User: The target is Fibroblast growth factor 11-like, from Malacalcyonacea.

Target sequence: MNRYMKCLNHEFSHRQGCIFTDFHVHEEVEGVQMFMGRRLPPNPSRRICRLQNRNSFFLTISESGGIMGTKNIQDAFNKIQIISMGKNLISFSPKDSSMYLAVDKNGNMFLTRKTKDVKIDQFIFEEKMDDTFYISYKLKAYRGKRAWYLSIDEHGNVSMVRCLPGTTQANSQFFLIQLKKRHSL

Starting binder: MRELTEDEKERLELTIDQLEDWAEEIEERLEAGEDVDASFPPAVNQFSNVAKAASKTKAYRRAYRTLMEIAEKHGLADELEAVLAANA

A model of the two together, with the target as the first chain:
């Protein structure tokens, strides 16, 4: 009952049959955490995963050590927060961090806080599973025929690679390994 | 319909094995009072992505039932069905 009353407070808008859509909420809360009329969720869903590409490299993100790939499953920084930003839209963050993996207009990767100085489209990726059951991560903001895809090369270097949608290679094909739910196998 | 390679079969099985974990994470987030619009799409995408290949498997059906039971418990079954239809 007490938990239900707390949920009722948080789910009030949700009780009204999806009256609170993303578009409607954005329009009512414009100016706060907004970019291109899109409001970031106030408490987005977070999953703790390892991301391993098809060549067996784990993505690692460290506030002090940078952005790298490793084959070492025991690496301290291969636990990544996958943060939901909308339908098929996500951001990456190191576990237990408020920093986001971002990409500048030249394709250079860096960590940043969510601030008014960093455009939301610099850290929003589109997640898409292909028919081989690997997942690609395309920078959402890019609009050309070639897009930027997250990639880890055979030396463990992490970069954004340009290619046509549907032509991604093994370096840009990932599998998510969700950590906290291993017991339900 | 093409025959899956051994690697593709392995990826599909690993994805299916994780689906129930994703359903349970959705419930944890709903119990914490998180917004339904933030909670459903990530896990629903994974269910939709593998449904064509996996919907007849015992593991997928179990995971799907778990997700539906969670949605029904929280009064969200219509919302879940709408998201699944939109992703199909």
């Amino acid at each position: 009952m007490n938990r239900y009353m707390k949920c009722l407070n948080h789910e009030f808008s949700h009780r009204q049959g999806c009256i609170f859509t993303d578009f409607h909420v954005h329009e009512e809360v414009e100016g706060v955490q907004m970019f291109m009329g899109r409001r970031l969720p106030p408490n987005p869903s977070r999953r703790i995963c390892r991301l391993q590409n098809r060549n067996s490299f784990f993505l690692t993100i460290s506030e002090s050590g940078g952005i790298m790939g490793t084959k070492n499953i025991q690496d301290a920084f291969n636990k990544i927060q996958i943060i939901s930003m909308g339908k098929n839209l996500i951001s990456f963050s190191p576990k237990d961090s408020s920093m986001y993996l971002a990409v500048d207009k030249n394709g250079n990767m860096f960590l940043t806080r969510k601030t008014k100085d960093v455009k939301i489209d610099q850290f929003i990726f589109e997640e898409k599973m292909d028919d081989t059951f690997y997942i690609s991560y395309k920078l959402k903001a890019y609009r050309g025929k070639r897009a930027w895809y997250l990639s880890i090369d055979e030396h463990g270097n992490v970069s954004m690679v340009r290619c046509l949608p549907g032509t991604t290679q093994a370096n840009s094909q990932f599998f998510l390994i969700q950590l906290k739910k291993r017991h339900s196998l | 319909m093409r025959e899956l390679t051994e690697d593709e079969k392995e990826r599909l099985e690993l994805t299916i094995d994780q689906l129930e974990d994703w359903a349970e994470e959705i419930e944890e987030r709903l119990e914490a009072g998180e917004d339904v619009d933030a909670s459903f799409p990530p896990a629903v995408n994974q269910f939709s992505n593998v449904a064509k290949a996996a919907s007849k498997t015992k593991a997928y059906r179990r995971a799907y039932r778990t997700l539906m039971e969670i949605a029904e418990k929280h009064g969200l079954a219509d919302e879940l069905e709408a998201v699944l239809a939109a992703n199909a």

Expert: All structures and binding outcomes here are computed rather than measured.

User: The first trial is Glu25Arg. The binder's Glu25 lies against target Arg47 and hydrogen-bonds to Gln178. What happens?

Expert: It is expected to hurt badly, and no reliable binding arrangement emerges. The new positive charge may be repelled by target Arg47.

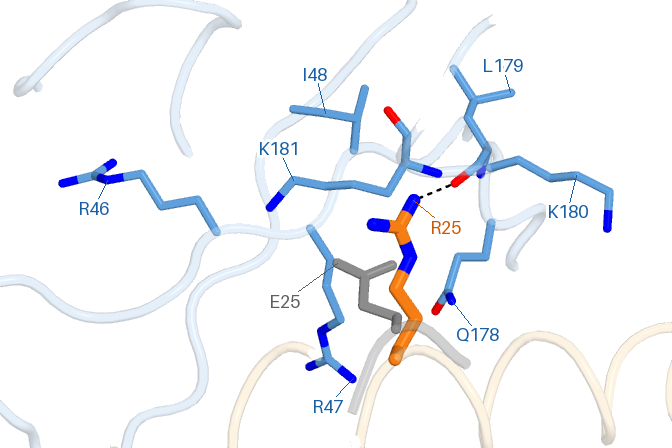
Glu25Arg near target Arg47 and Gln178, with the old side chain gray, the new one orange and target residues blue. In every panel, a dashed line is a polar contact in that particular model; the text counts only contacts that most of the models share.

User: What about Val50Pro, in the binder's second helix? The valine only grazes target Met129 and Phe133.

Expert: The modelled interface deteriorates sharply, leaving the binder's placement uncertain. Proline lacks a backbone amide hydrogen and probably disrupts the helix.

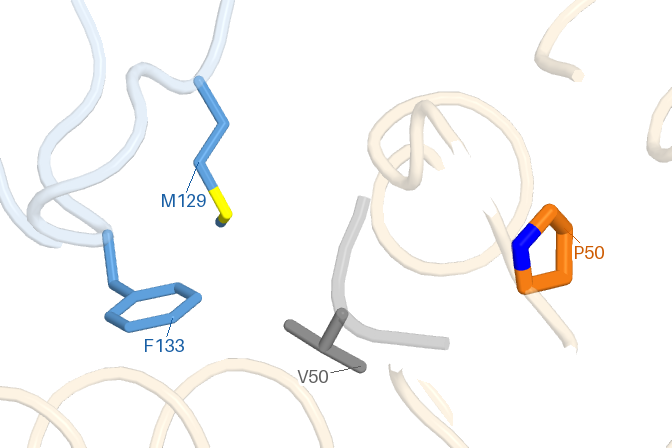
Val50Pro, overlaid on the earlier pose, beside target Met129 and Phe133.

User: Binder Arg2, in the opening loop, forms a salt bridge with target Asp131 and hydrogen-bonds to its backbone. How does Arg2Thr fare?

Expert: It comes out behind in the prediction. Threonine makes no lasting target contact, presumably lacking the reach and charge to hold Asp131.

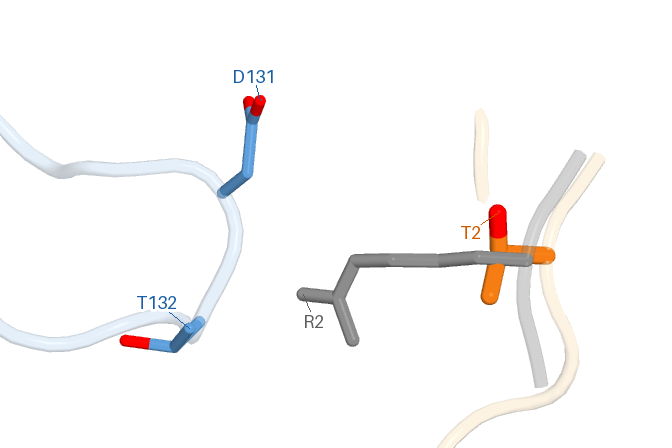
Arg2Thr near target Asp131 and Thr132.

User: And Ile26Leu with Gln46Met? Binder Ile26 has no stable target contact, while Gln46 brushes target Glu127, Met129, Ile135 and Leu176.

Expert: The pair is predicted to be beneficial and is carried forward. Leu26 stays off the target, and Met46 just brushes Met129. The binder shifts, its Glu8 and Asp21 gaining salt bridges to target Arg54 and Lys180, while its Glu28 loses one to Lys181. Neither replacement can be credited alone.

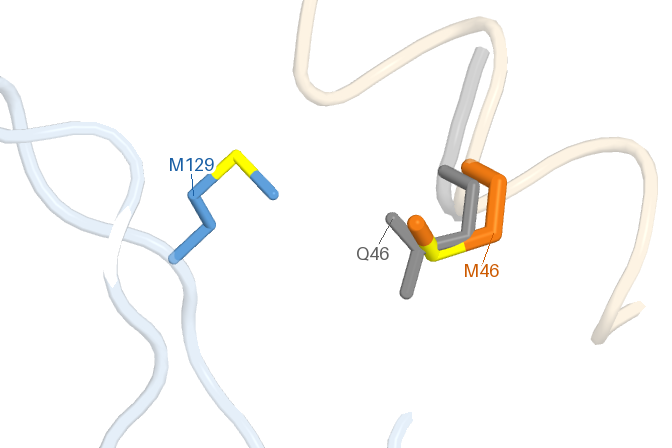
Gln46Met beside target Met129, with the old binder overlaid on the new pose.

User: In the first helix, binder Asp7 makes a salt bridge to target Arg54, and both hydrogen-bonds to and rests on Tyr134. What does Asp7Trp do?

Expert: It is expected to hurt relative to the best design so far. Tryptophan lies against target Gln52, Arg54 and Tyr134, but that packing apparently cannot make up for the polar bonds.

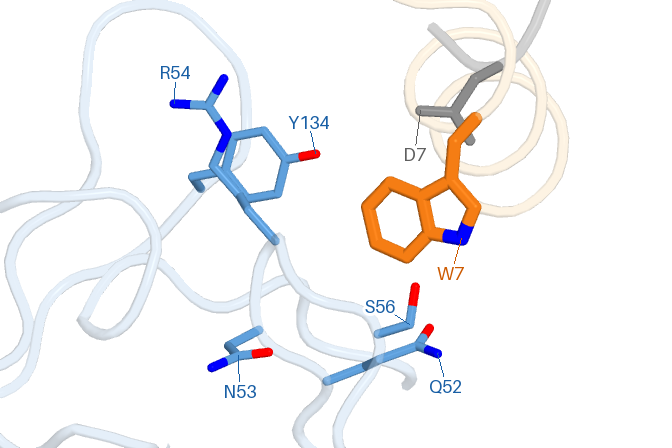
Asp7Trp among target Gln52, Arg54 and Tyr134.

User: Binder Asn49 sits against target Met129. How about Asn49Gln?

Expert: The modelled interface deteriorates, even though glutamine hydrogen-bonds to target Asn88 and the backbone of Glu127 and Met129. The accompanying shift may cost more than it gains: binder Asn45 loses its bond to target Asn88, and binder Glu8 its salt bridge to Arg54.

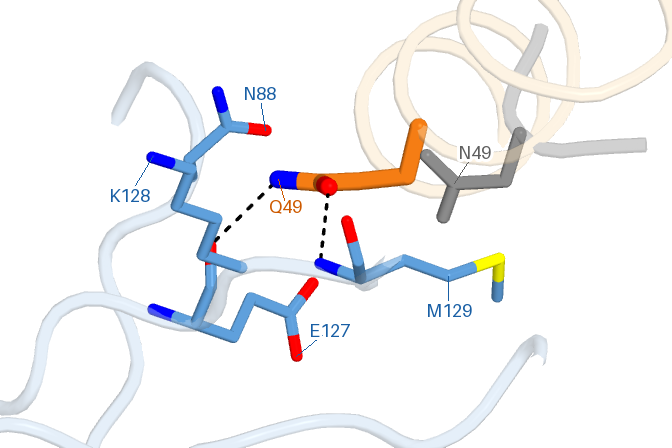
Asn49Gln near target Asn88, Glu127 and Met129.

User: What of Leu12Ile with Val36Glu? Binder Leu12 rests on target Phe133, and the loop residue Val36 skims target Tyr4.

Expert: Together they come out far behind in the prediction, with no dependable pose. Isoleucine's branching might suit the helix poorly, or the loop might not tolerate the charge; the two cannot be separated.

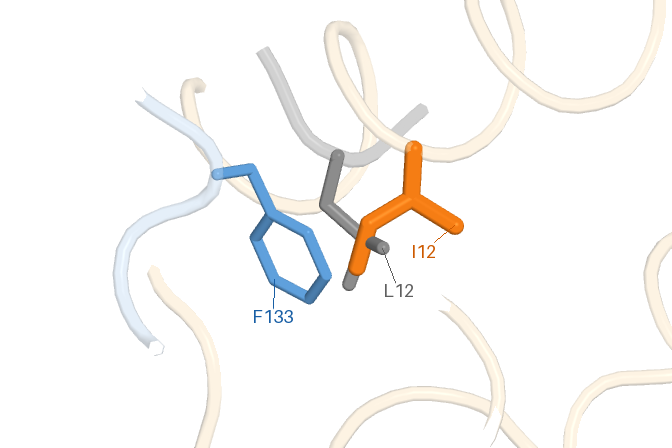
Leu12Ile beside target Phe133.

User: And Leu12Met alone, at that same contact with target Phe133?

Expert: It is predicted to be neutral, and leucine stays. Methionine also lies against Phe133, suggesting that either hydrophobic side chain can cover the ring.

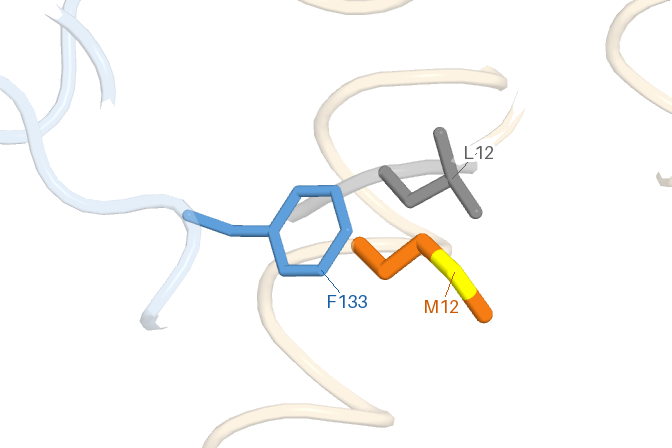
Leu12Met beside target Phe133.

User: Next is Asn49Ser with Ala53Phe. These binder residues touch target Met129 and Phe133, respectively.

Expert: The combination is predicted to be deleterious. Both new residues contact Phe133, but the binder moves and its Glu8 loses target Arg54. The larger ring may crowd this patch, though serine could equally be responsible.

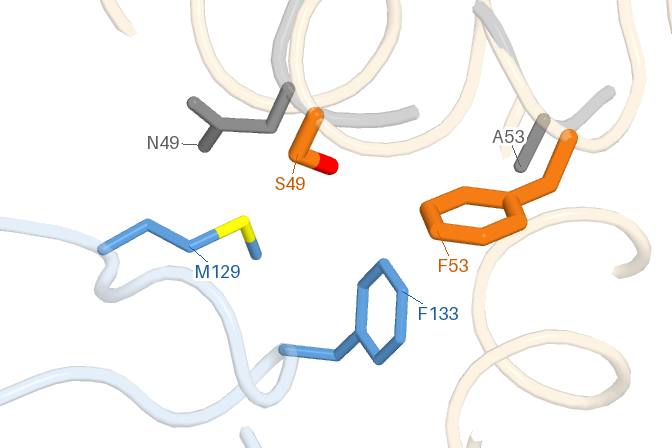
Asn49Ser and Ala53Phe near target Met129 and Phe133.

User: What about Arg29Lys with Val50Ile? In the best design so far, binder Arg29 hydrogen-bonds to the backbone of target Arg46, and Val50 sits against target Phe133.

Expert: This pair comes out behind in the prediction. Lysine holds no contact, and isoleucine meets target Met129 instead. Binder Arg2 and Asp7 lose their salt bridges, which may explain the decline, but either replacement could be the cause.

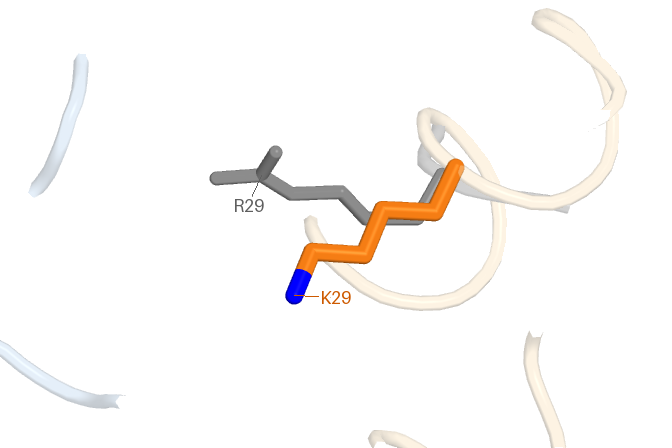
Arg29Lys, with no target residue close enough to be drawn.

User: Returning to binder Asp7 and its bonds with target Arg54 and Tyr134, how does Asp7Val do?

Expert: The modelled interface deteriorates greatly. Valine hardly reaches Tyr134. Like tryptophan, it cannot pair with Arg54, and it offers less packing in return, which may explain the larger loss.

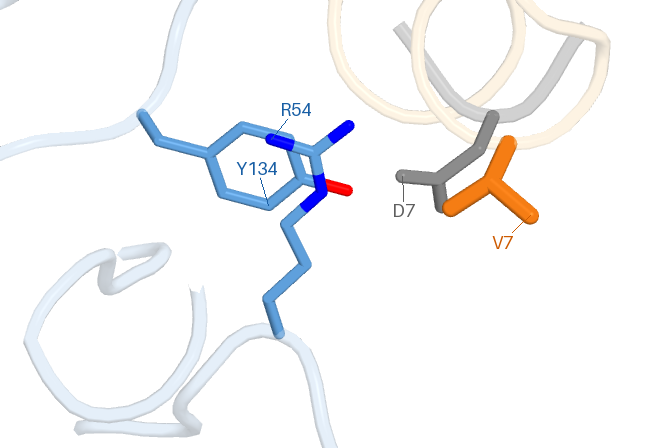
Asp7Val near target Arg54 and Tyr134.

User: And Val50Trp, where the binder's valine meets target Phe133?

Expert: It is expected to hurt severely. Tryptophan lies against target Met129, and binder Arg2 and Asp7 again lose their salt bridges. As may also be true of isoleucine, the added bulk seems to push the binder out of position.

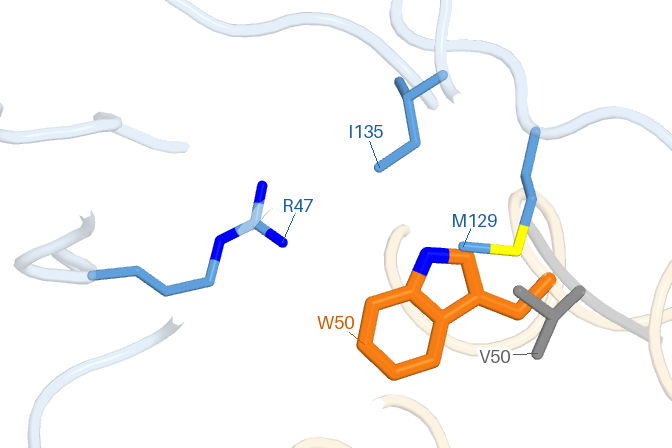
Val50Trp near target Arg47, Met129 and Ile135.

User: Consider Arg2Ile with Ala53Phe. Binder Arg2 holds target Asp131, and Ala53 touches target Phe133.

Expert: They are predicted to be strongly deleterious. Phenylalanine keeps the Phe133 contact, but isoleucine, like threonine earlier, lets go of Asp131. That loss probably contributes, while the phenylalanine's share is unknown.

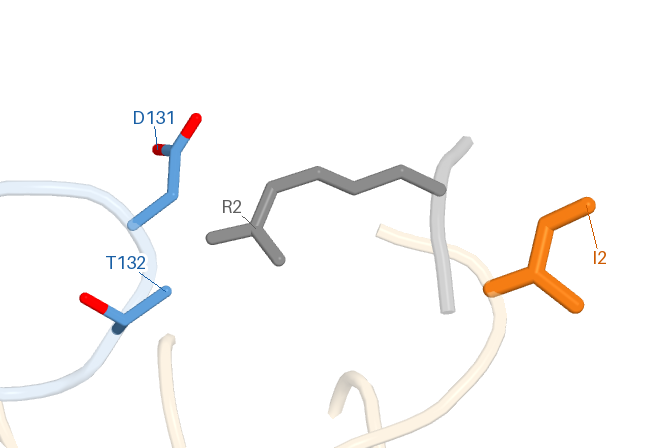
Arg2Ile near target Asp131 and Thr132.

User: What does Val36Tyr do, in the binder loop where valine skims target Tyr4?

Expert: It comes out far ahead in the prediction and becomes the best design so far. Tyrosine only brushes target Cys7 and His10, too little to explain the gain. The shifted pose may matter more: binder Arg11 gains hydrogen bonds to target Tyr134 and the Thr132 backbone, plus packing against Phe133, although binder Asp7 loses its contacts.

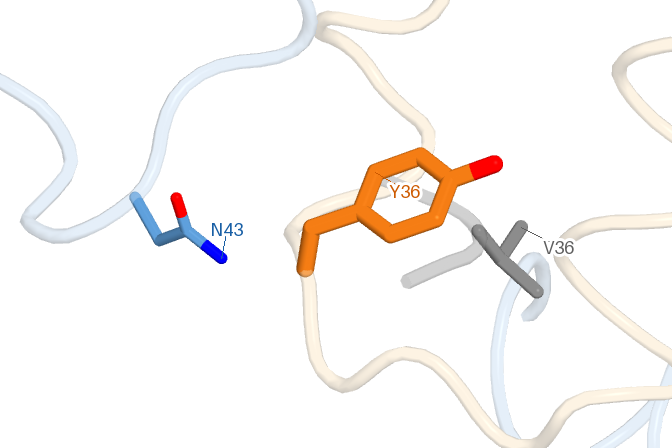
Val36Tyr near target Asn43, with the old binder overlaid on the new pose.

User: And Phe40Glu? This binder loop residue nestles against target Pro41, Met85 and Gly86, and its backbone hydrogen-bonds to Ser84.

Expert: It is expected to hurt a great deal. Glutamate forms a salt bridge with target Arg38 but gives up the ring's contacts, and binder Trp22 loses target Gln178. One charge pair seems a poor substitute for that nonpolar packing.

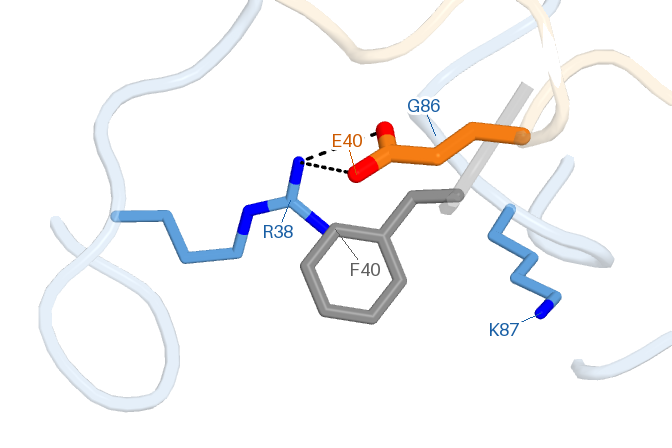
Phe40Glu near target Arg38, Gly86 and Lys87.

User: Which design is best overall?

Expert: The one carrying Ile26Leu, Gln46Met and Val36Tyr, whose modelled interface is confident and greatly improved over the start.

Its sequence: MRELTEDEKERLELTIDQLEDWAEELEERLEAGEDYDASFPPAVNMFSNVAKAASKTKAYRRAYRTLMEIAEKHGLADELEAVLAANA

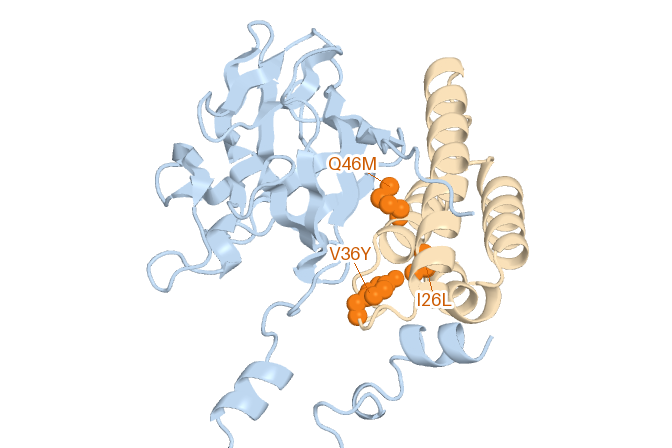
The final complex, with the target pale blue, the binder pale orange and the changed side chains as orange spheres.

User: What does this target want from a binder?

Expert: The predictions favor arginine at binder position 2 for target Asp131, and phenylalanine at 40 against target Pro41, Met85 and Gly86. Around target Phe133 and Met129, they favor leucine or methionine at binder position 12, valine at 50 and, less certainly, alanine at 53. Tyrosine is preferred at 36, perhaps indirectly, and asparagine at 49, which ends up bonded to target Asn88.

Binder Arg11, Gln18 and Trp22 also carry the modelled interface, from target Thr132 and Tyr134 across to Arg47 and Gln178, though none was varied.

The predictions argue against arginine at binder position 25, proline or bulk at 50, and glutamate at 40. Hydrophobic residues at 7 also fare worse than aspartate, at least in the pose where it meets target Arg54.